Side-chain changes in a nanobody modelled against a bacterial glutaredoxin

A lysine on one of the target's helices sat among residues from all three binding loops (CDRs) of the starting nanobody. The target was a bacterial glutaredoxin, and the site ran from this helix across neighbouring strands and loops.

Target sequence: MINNNSAIIVYSTSWCGPCASAKRLLKEKGFSFDEVDIEENGMTREDLYEKTGGRTVPQIVVDGKTIGGYNNLLELESDGMLIV

Starting nanobody: QVQLQESGGGLVQAGGSLRLSCAASGRTFIYYDMGWFRQAPGKEREFVAAIYLGGGSTKYVDSVKGRFTISRDNSKNTVYLEMNSLKPEDTAVYYCGAMSPDKINVYRPKEYDYWGQGTQVTVSS

Modelled complex:
Amino acid sequence: MINNNSAIIVYSTSWCGPCASAKRLLKEKGFSFDEVDIEENGMTREDLYEKTGGRTVPQIVVDGKTIGGYNNLLELESDGMLIV
Amino acid sequence: QVQLQESGGGLVQAGGSLRLSCAASGRTFIYYDMGWFRQAPGKEREFVAAIYLGGGSTKYVDSVKGRFTISRDNSKNTVYLEMNSLKPEDTAVYYCGAMSPDKINVYRPKEYDYWGQGTQVTVSS
């Protein structure tokens, strides 16, 4: 369950469509989140893997646990787990 | 702001064990990668261990692999360093640090935004 007290980090790139979709969904639902652009920070896909357990963007981390990418966020939304 | 406070240090004989704790207050520590460093008198602060926020991946300096274990309990905003098979060369002040999610290099002290005050570990032969 993700609520308005959850600490949310989205690892992304500026050119990534699913990243934009994930951020839009979170914003439209009223969640606050921090964004880390991996290219702007010089973060390789191996660095991302060490931090999150995934090598692709987006990686969405909620309360210190990686939930995955956009499709994983969509599943939580469809299950009623995104509660503001 | 995050405030970090280490505890669990002390005097122990070689071969013994200690468990260090680092409690975070303020902003939740689940937002940060966490590291343990140590500093002996007259030496530079040395990387010991780190644990990443998202996947729980860990890193260790070679001299402590197999003897030290870093772990985190997100529900208690606490990171631990379990130290077994302690040696006199492990004697140092141990510091915990918190590194923001946009930072990369867990080995580099300059990458850490917040530090605790340290806890002394002394291992007698």

All structures and outcomes here came from prediction, and no affinity was measured. Residues are numbered sequentially along each chain, not by an antibody scheme.

The lysine, target Lys51, began in a salt bridge with binder Asp33, and its neighbour Glu50 paired with binder Lys59. On the strands, binder Tyr31 and Leu53 lay against target Ile9. Each design was made from the running best and compared with it.

The first design, L53Y in CDR2, was expected to hurt binding. Leu53 had rested on target Ile9 and Val61. The tyrosine kept Val61 and hydrogen-bonded to target Tyr11, but binder Pro101 lost its backbone bond to Tyr11, and binder Arg27 and Tyr31 lost target Asp34. Accommodating the larger ring may have cost more than its new bond returned.

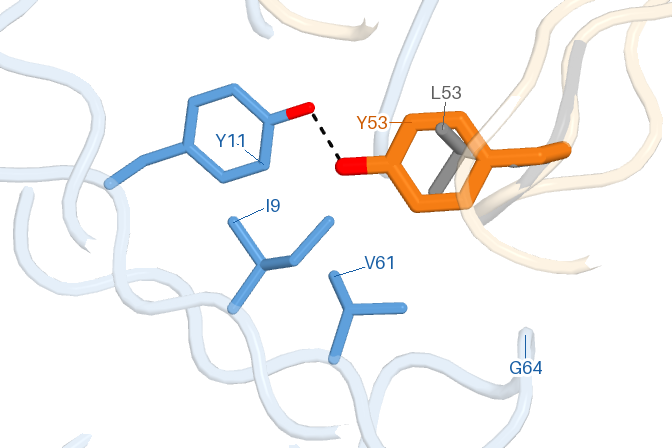
L53Y near target Ile9, Tyr11 and Val61, with the old side chain in gray, the new one in orange and target residues in blue. Only one of the repeated predictions is pictured each time, with dashes for its possible hydrogen bonds; only those that persist from model to model count as bonds in the text.

G54Q/K59E, both in CDR2, was expected to hurt severely, and no reliable bound structure emerged. Gly54 had made backbone hydrogen bonds with target Lys51 and Thr66, a close approach that may leave little room for glutamine. Glu59 would also put an acid beside target Glu50. Either change could have been responsible.

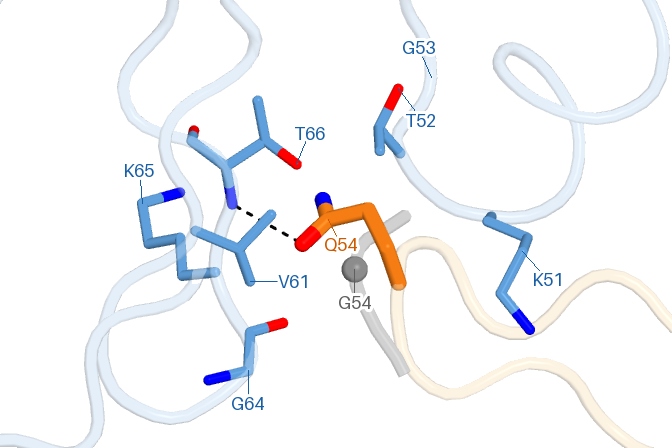
G54Q among target Lys51, Thr52, Val61 and Thr66.

At the same positions, G54A/K59S left predicted binding about level. Ala54 exchanged glycine's hydrogen bonds for contact with target Val61, while binder Leu53 moved from target Ile9 and Val61 to Gly64. Ser59 gave up the salt bridge to target Glu50, and binder Arg27 again lost Asp34. The changes could have been individually neutral or could have cancelled.

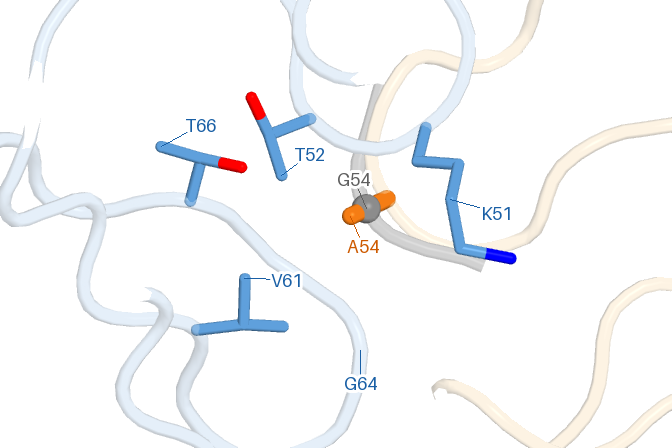
G54A beside target Lys51, Val61 and Thr66.

L53H/G55Q was likewise expected to make little difference. His53, like the earlier tyrosine, bonded to target Tyr11 and touched Val61, and the Arg27 salt bridge and Pro101 bond to Tyr11 again disappeared. Gln55, replacing a glycine that only grazed the target, bonded to the backbone of target Tyr49 and lay against Thr52 and Gly53. These gains may have offset the losses.

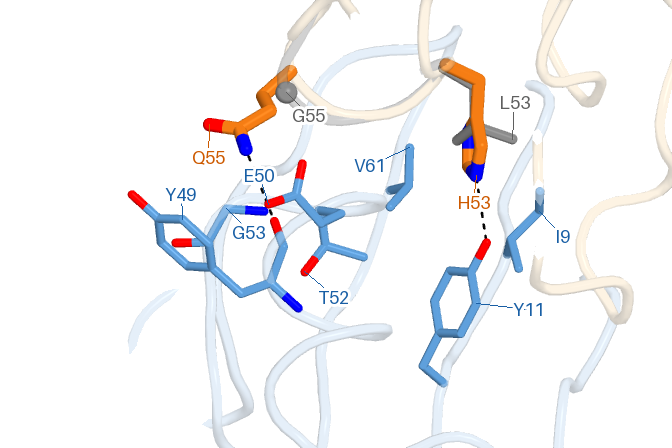
L53H/G55Q with target Tyr11, Tyr49, Thr52 and Val61.

For G54Y/K103W, the expectation was that it would hurt greatly, and the complex could not be modelled with confidence. Both original residues, in CDR2 and CDR3 respectively, had hydrogen-bonded to target Lys51 through their backbones. Crowding by a large aromatic ring was plausible, particularly at 54, but neither change was tested alone.

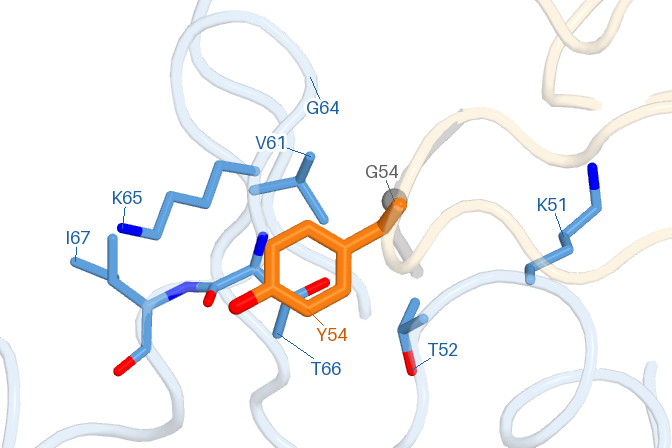
G54Y, laid onto the earlier design's pose, near target Lys51, Val61 and Thr66.

I30S/D102T was expected to help and became the running best. In CDR1, Ser30 touched target Asp63 as isoleucine had. In CDR3, Asp102 had made only marginal contact, whereas Thr102 settled against target Val36 and Asn41. Threonine's methyl and hydroxyl groups may suit this mixed surface, although the credit could not be divided between the changes. The gain came despite binder Leu53 leaving Ile9 and Pro101 losing its backbone bonds to target Tyr11 and Lys51.

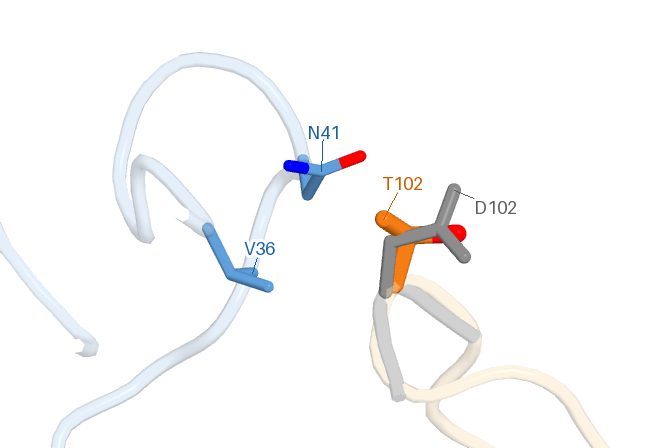
D102T beside target Val36 and Asn41.

S30V/S57R was expected to help further, and both changes were carried forward. Val30 kept the contact with target Asp63. In CDR2, Ser57 had hydrogen-bonded to target Glu50, while the longer arginine lay along Tyr49 and Glu50 and bonded to Tyr49. A long, positive side chain was a plausible match for an aromatic residue next to an acid.

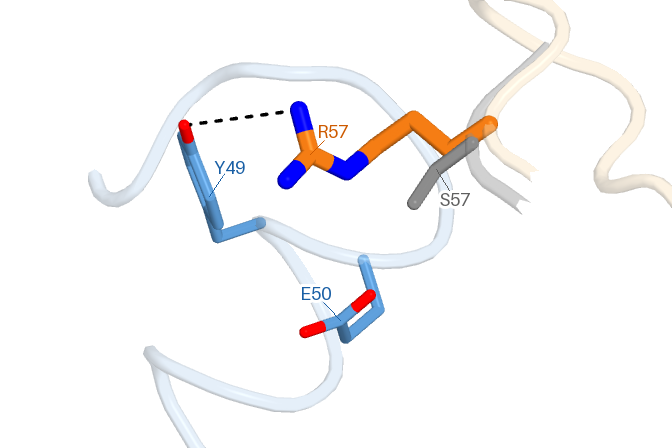
S57R with target Tyr49 and Glu50.

A large loss was predicted for G54P/I104L. Pro54 pressed against target Lys51, Thr52 and Val61 in place of glycine's hydrogen bonds, and binder Leu53 lost Val61. In CDR3, Leu104 retained target Met43 and Asp47 but not Gly42. Proline lacks an amide hydrogen and restricts the backbone, making it the likelier cause, though it was not isolated.

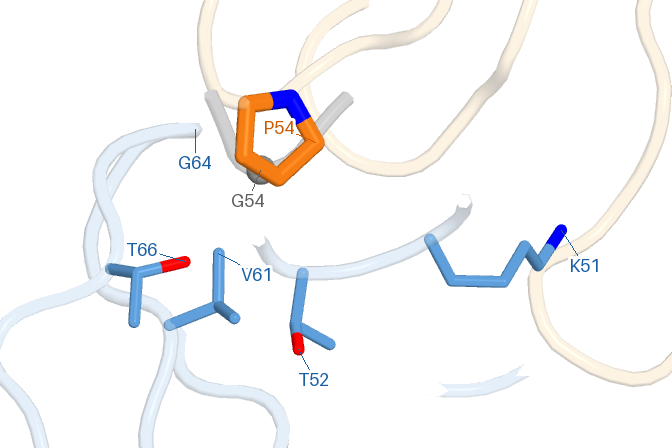
G54P against target Lys51, Thr52 and Val61.

The reversion V30S was expected neither to help nor to hurt, and valine stayed. Both side chains touched target Asp63. Because this design retained Arg57 and matched the running best, it pointed to the arginine as the source of the earlier S30V/S57R gain.

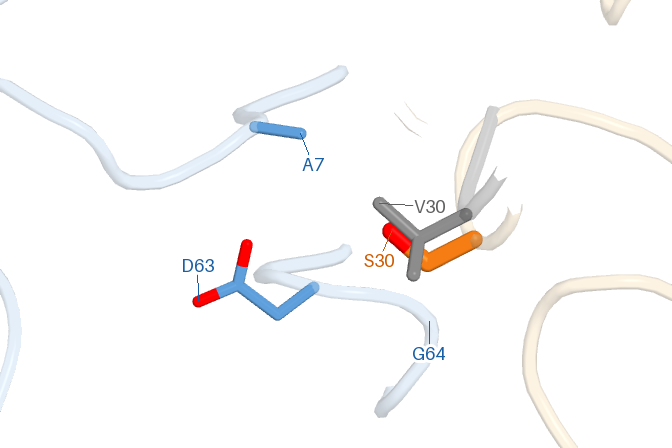
V30S near target Ala7, Asp63 and Gly64.

L53Y/R57E was expected to hurt. Tyr53 lay against target Val61 and Gly64, while Glu57 lost arginine's hold on target Tyr49 and hardly reached the like-charged Glu50. Binder Tyr52 gained a hydrogen bond to Glu50, but binder Tyr31 lost Asp34 and Gly54 lost its backbone-to-backbone bond with Thr66. Earlier designs gave reason to suspect both changes.

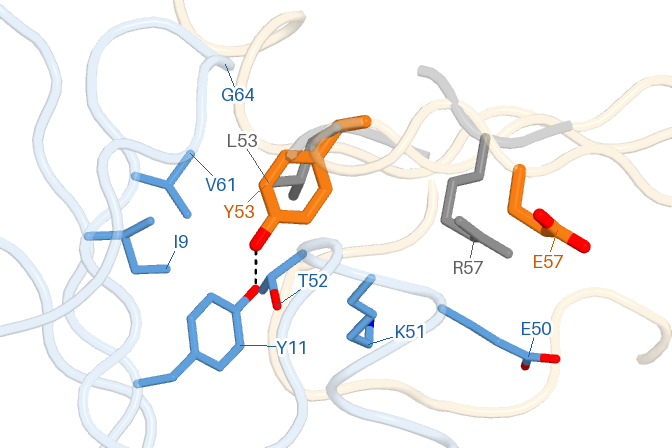
L53Y/R57E with target Glu50, Val61 and Gly64.

Shortening the side chain with L53A had essentially no predicted effect, and leucine was retained. Alanine gave up leucine's hydrophobic contact with the target strands and only brushed target Lys51 and Gly64. That contact therefore appeared dispensable.

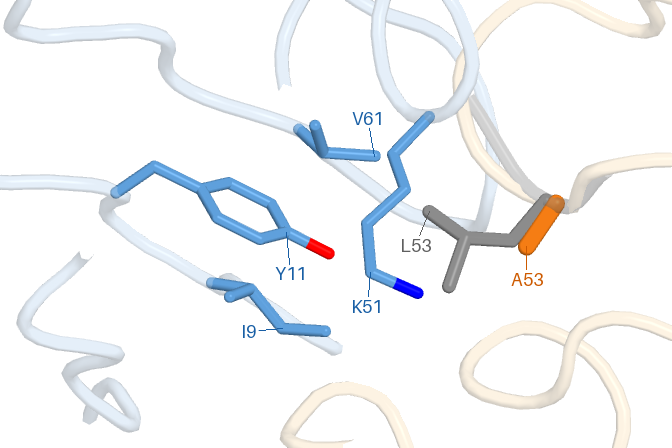
L53A near target Ile9, Lys51 and Val61.

M99K, a single change in CDR3, was expected to hurt badly. Met99 had scarcely touched target Lys51, but lysine placed a second positive charge close to it. Binder Gly54 switched its backbone bond from Lys51 to Gly64, and new bonds from binder Asn74 to the Asp63 backbone and from Pro101 to Lys51 did not compensate. Repulsion was the simplest inference, and it suggested that a position with little contact can still constrain charge.

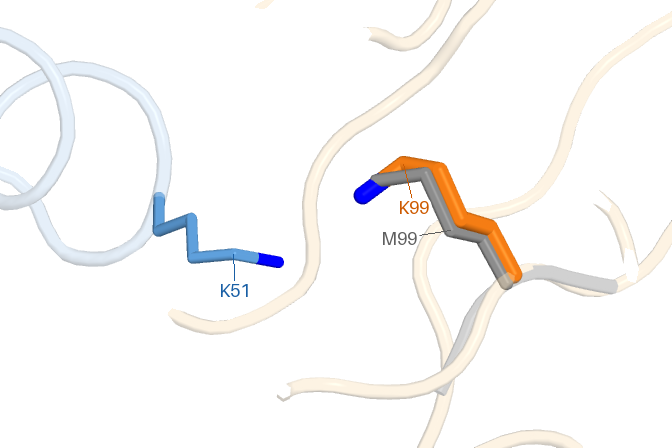
M99K beside target Lys51.

With I104H, predicted binding stayed much the same, and the change was not adopted. Histidine kept target Met43 and Asp47 and lost Gly42, just as leucine had. This strengthened the suspicion that proline had caused the G54P/I104L loss.

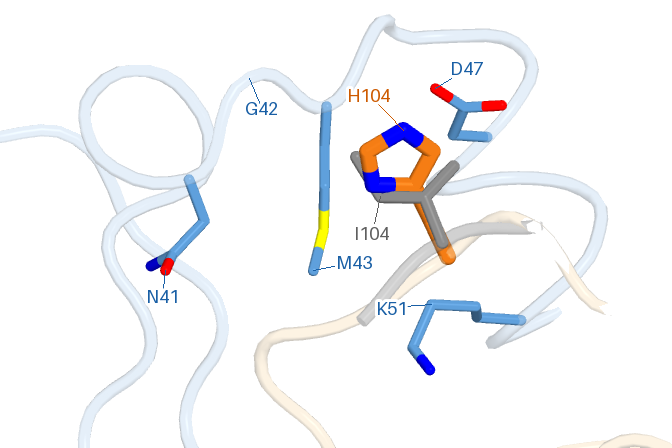
I104H with target Gly42, Met43 and Asp47.

D33A/R57G was expected to hurt. Ala33 in CDR1 could not form the salt bridge to target Lys51, and Gly57 left target Tyr49 and barely reached Glu50. Binder Gly54 again traded Lys51 for Gly64, while Gly55 and Pro101 gained backbone bonds to target Gly53 and Lys51, respectively. These apparently could not replace the lost side-chain interactions, whose separate costs remained unknown.

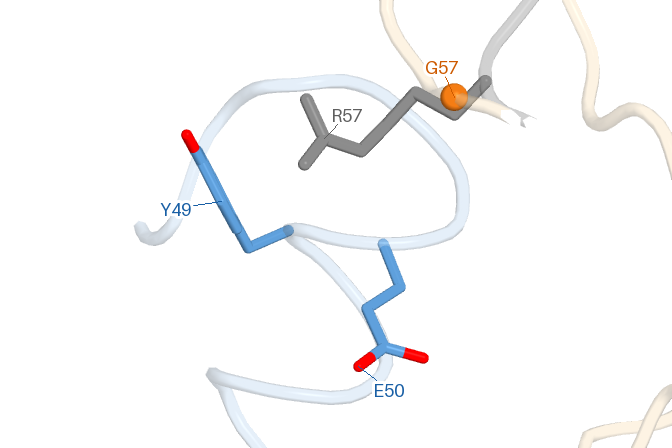
R57G near target Tyr49 and Glu50.

Little change was expected from Y31L/S100R, which was not carried forward. Leu31 in CDR1 preserved tyrosine's contacts with target Ala7 and Ile9 while losing Asp34, suggesting that a nonpolar side chain sufficed there. Arg100 in CDR3, like the serine before it, only skirted target Lys51, which may explain why its charge was tolerated when that of Lys99 was not.

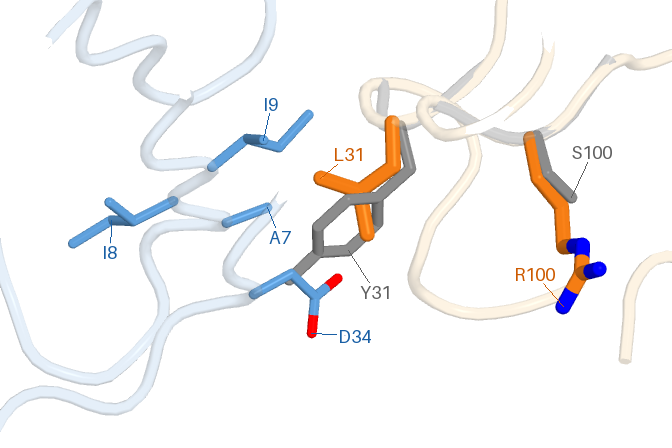
Y31L/S100R with target Ala7, Ile9 and Asp34.

G54A, made alone, was expected to help and became the running best. Alanine's methyl group met target Val61, which binder Leu53 vacated, and glycine's backbone bonds to Lys51 and Thr66 were lost. A methyl may fill a space too tight for larger groups. The level result for G54A/K59S could thus have concealed a cost of removing Lys59, although the backgrounds also differed.

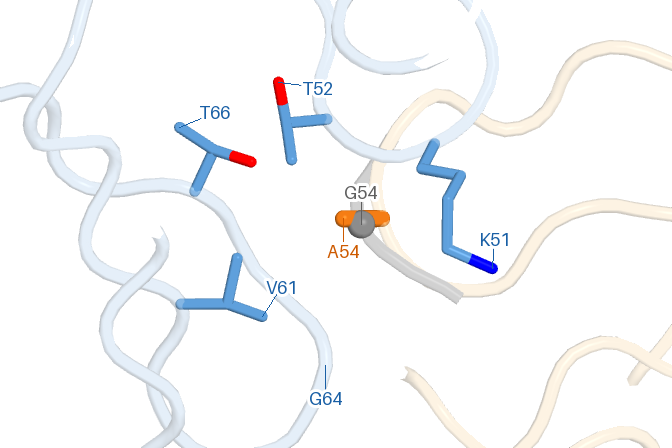
G54A with target Lys51, Thr52, Val61 and Thr66.

L53R/A54G was expected to hurt substantially. Arg53 left target Gly64 to lie against and hydrogen-bond with Tyr11, bringing its positive charge near target Lys51. Gly54 lost Val61 without recovering its former hydrogen bonds, and binder Tyr31 gained a bond to target Asp34. Undoing the favourable alanine probably contributed, and repulsion resembling that of M99K may have added to the loss.

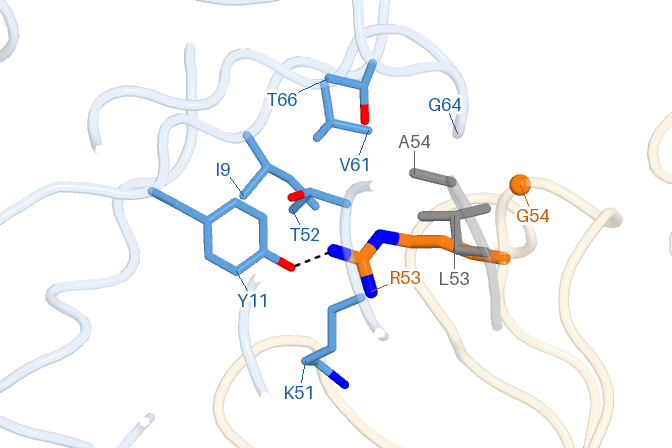
L53R/A54G near target Tyr11, Lys51 and Val61.

The best design overall carried I30V/G54A/S57R/D102T relative to the start. It was predicted to bind far better, with a confidently modelled interface in which binder Arg57 also formed a salt bridge to target Glu50.

Final nanobody: QVQLQESGGGLVQAGGSLRLSCAASGRTFVYYDMGWFRQAPGKEREFVAAIYLAGGRTKYVDSVKGRFTISRDNSKNTVYLEMNSLKPEDTAVYYCGAMSPTKINVYRPKEYDYWGQGTQVTVSS

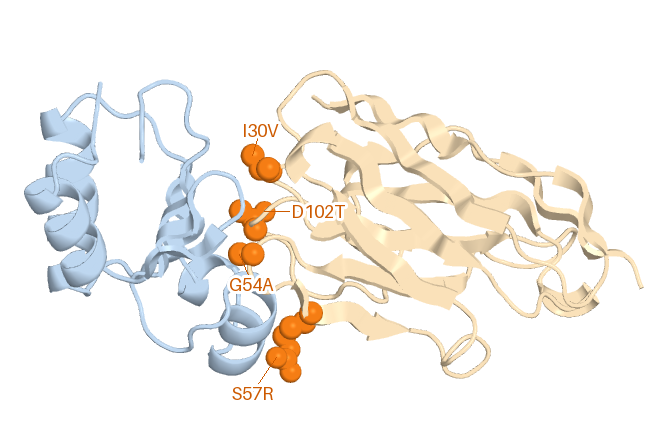
The final complex, with the target in pale blue, the binder in pale orange and side chains that differ from the start as orange spheres.

The predictions favoured a binder that complemented the adjacent charges on the target helix. Binder Asp33 paired with target Lys51, while Arg57 and Lys59 faced Glu50 and the arginine also covered Tyr49. Of these, Arg57 had the clearest support. Binder Tyr52 lay across Glu50 and Lys51, and the Lys103 backbone bonded to Lys51.

Elsewhere, they favoured modest side chains that fitted closely: alanine at binder position 54 against target Val61 and, less certainly, threonine at 102 against Val36 and Asn41. Tyrosine or leucine at 31 covered target Ala7 and Ile9, which Pro101 also touched, and isoleucine or histidine at 104 served against Met43 and Asp47. Position 30 accepted valine or serine, and position 53 leucine or alanine.

The predictions argued against positive charge close to target Lys51, most clearly at binder position 99 and possibly at 53, and against tyrosine at 53. Designs with glutamine, tyrosine or proline at 54, or an acid facing target Glu50, also fared poorly, though each contained a second change. Added hydrogen bonds were not enough by themselves to improve predicted binding.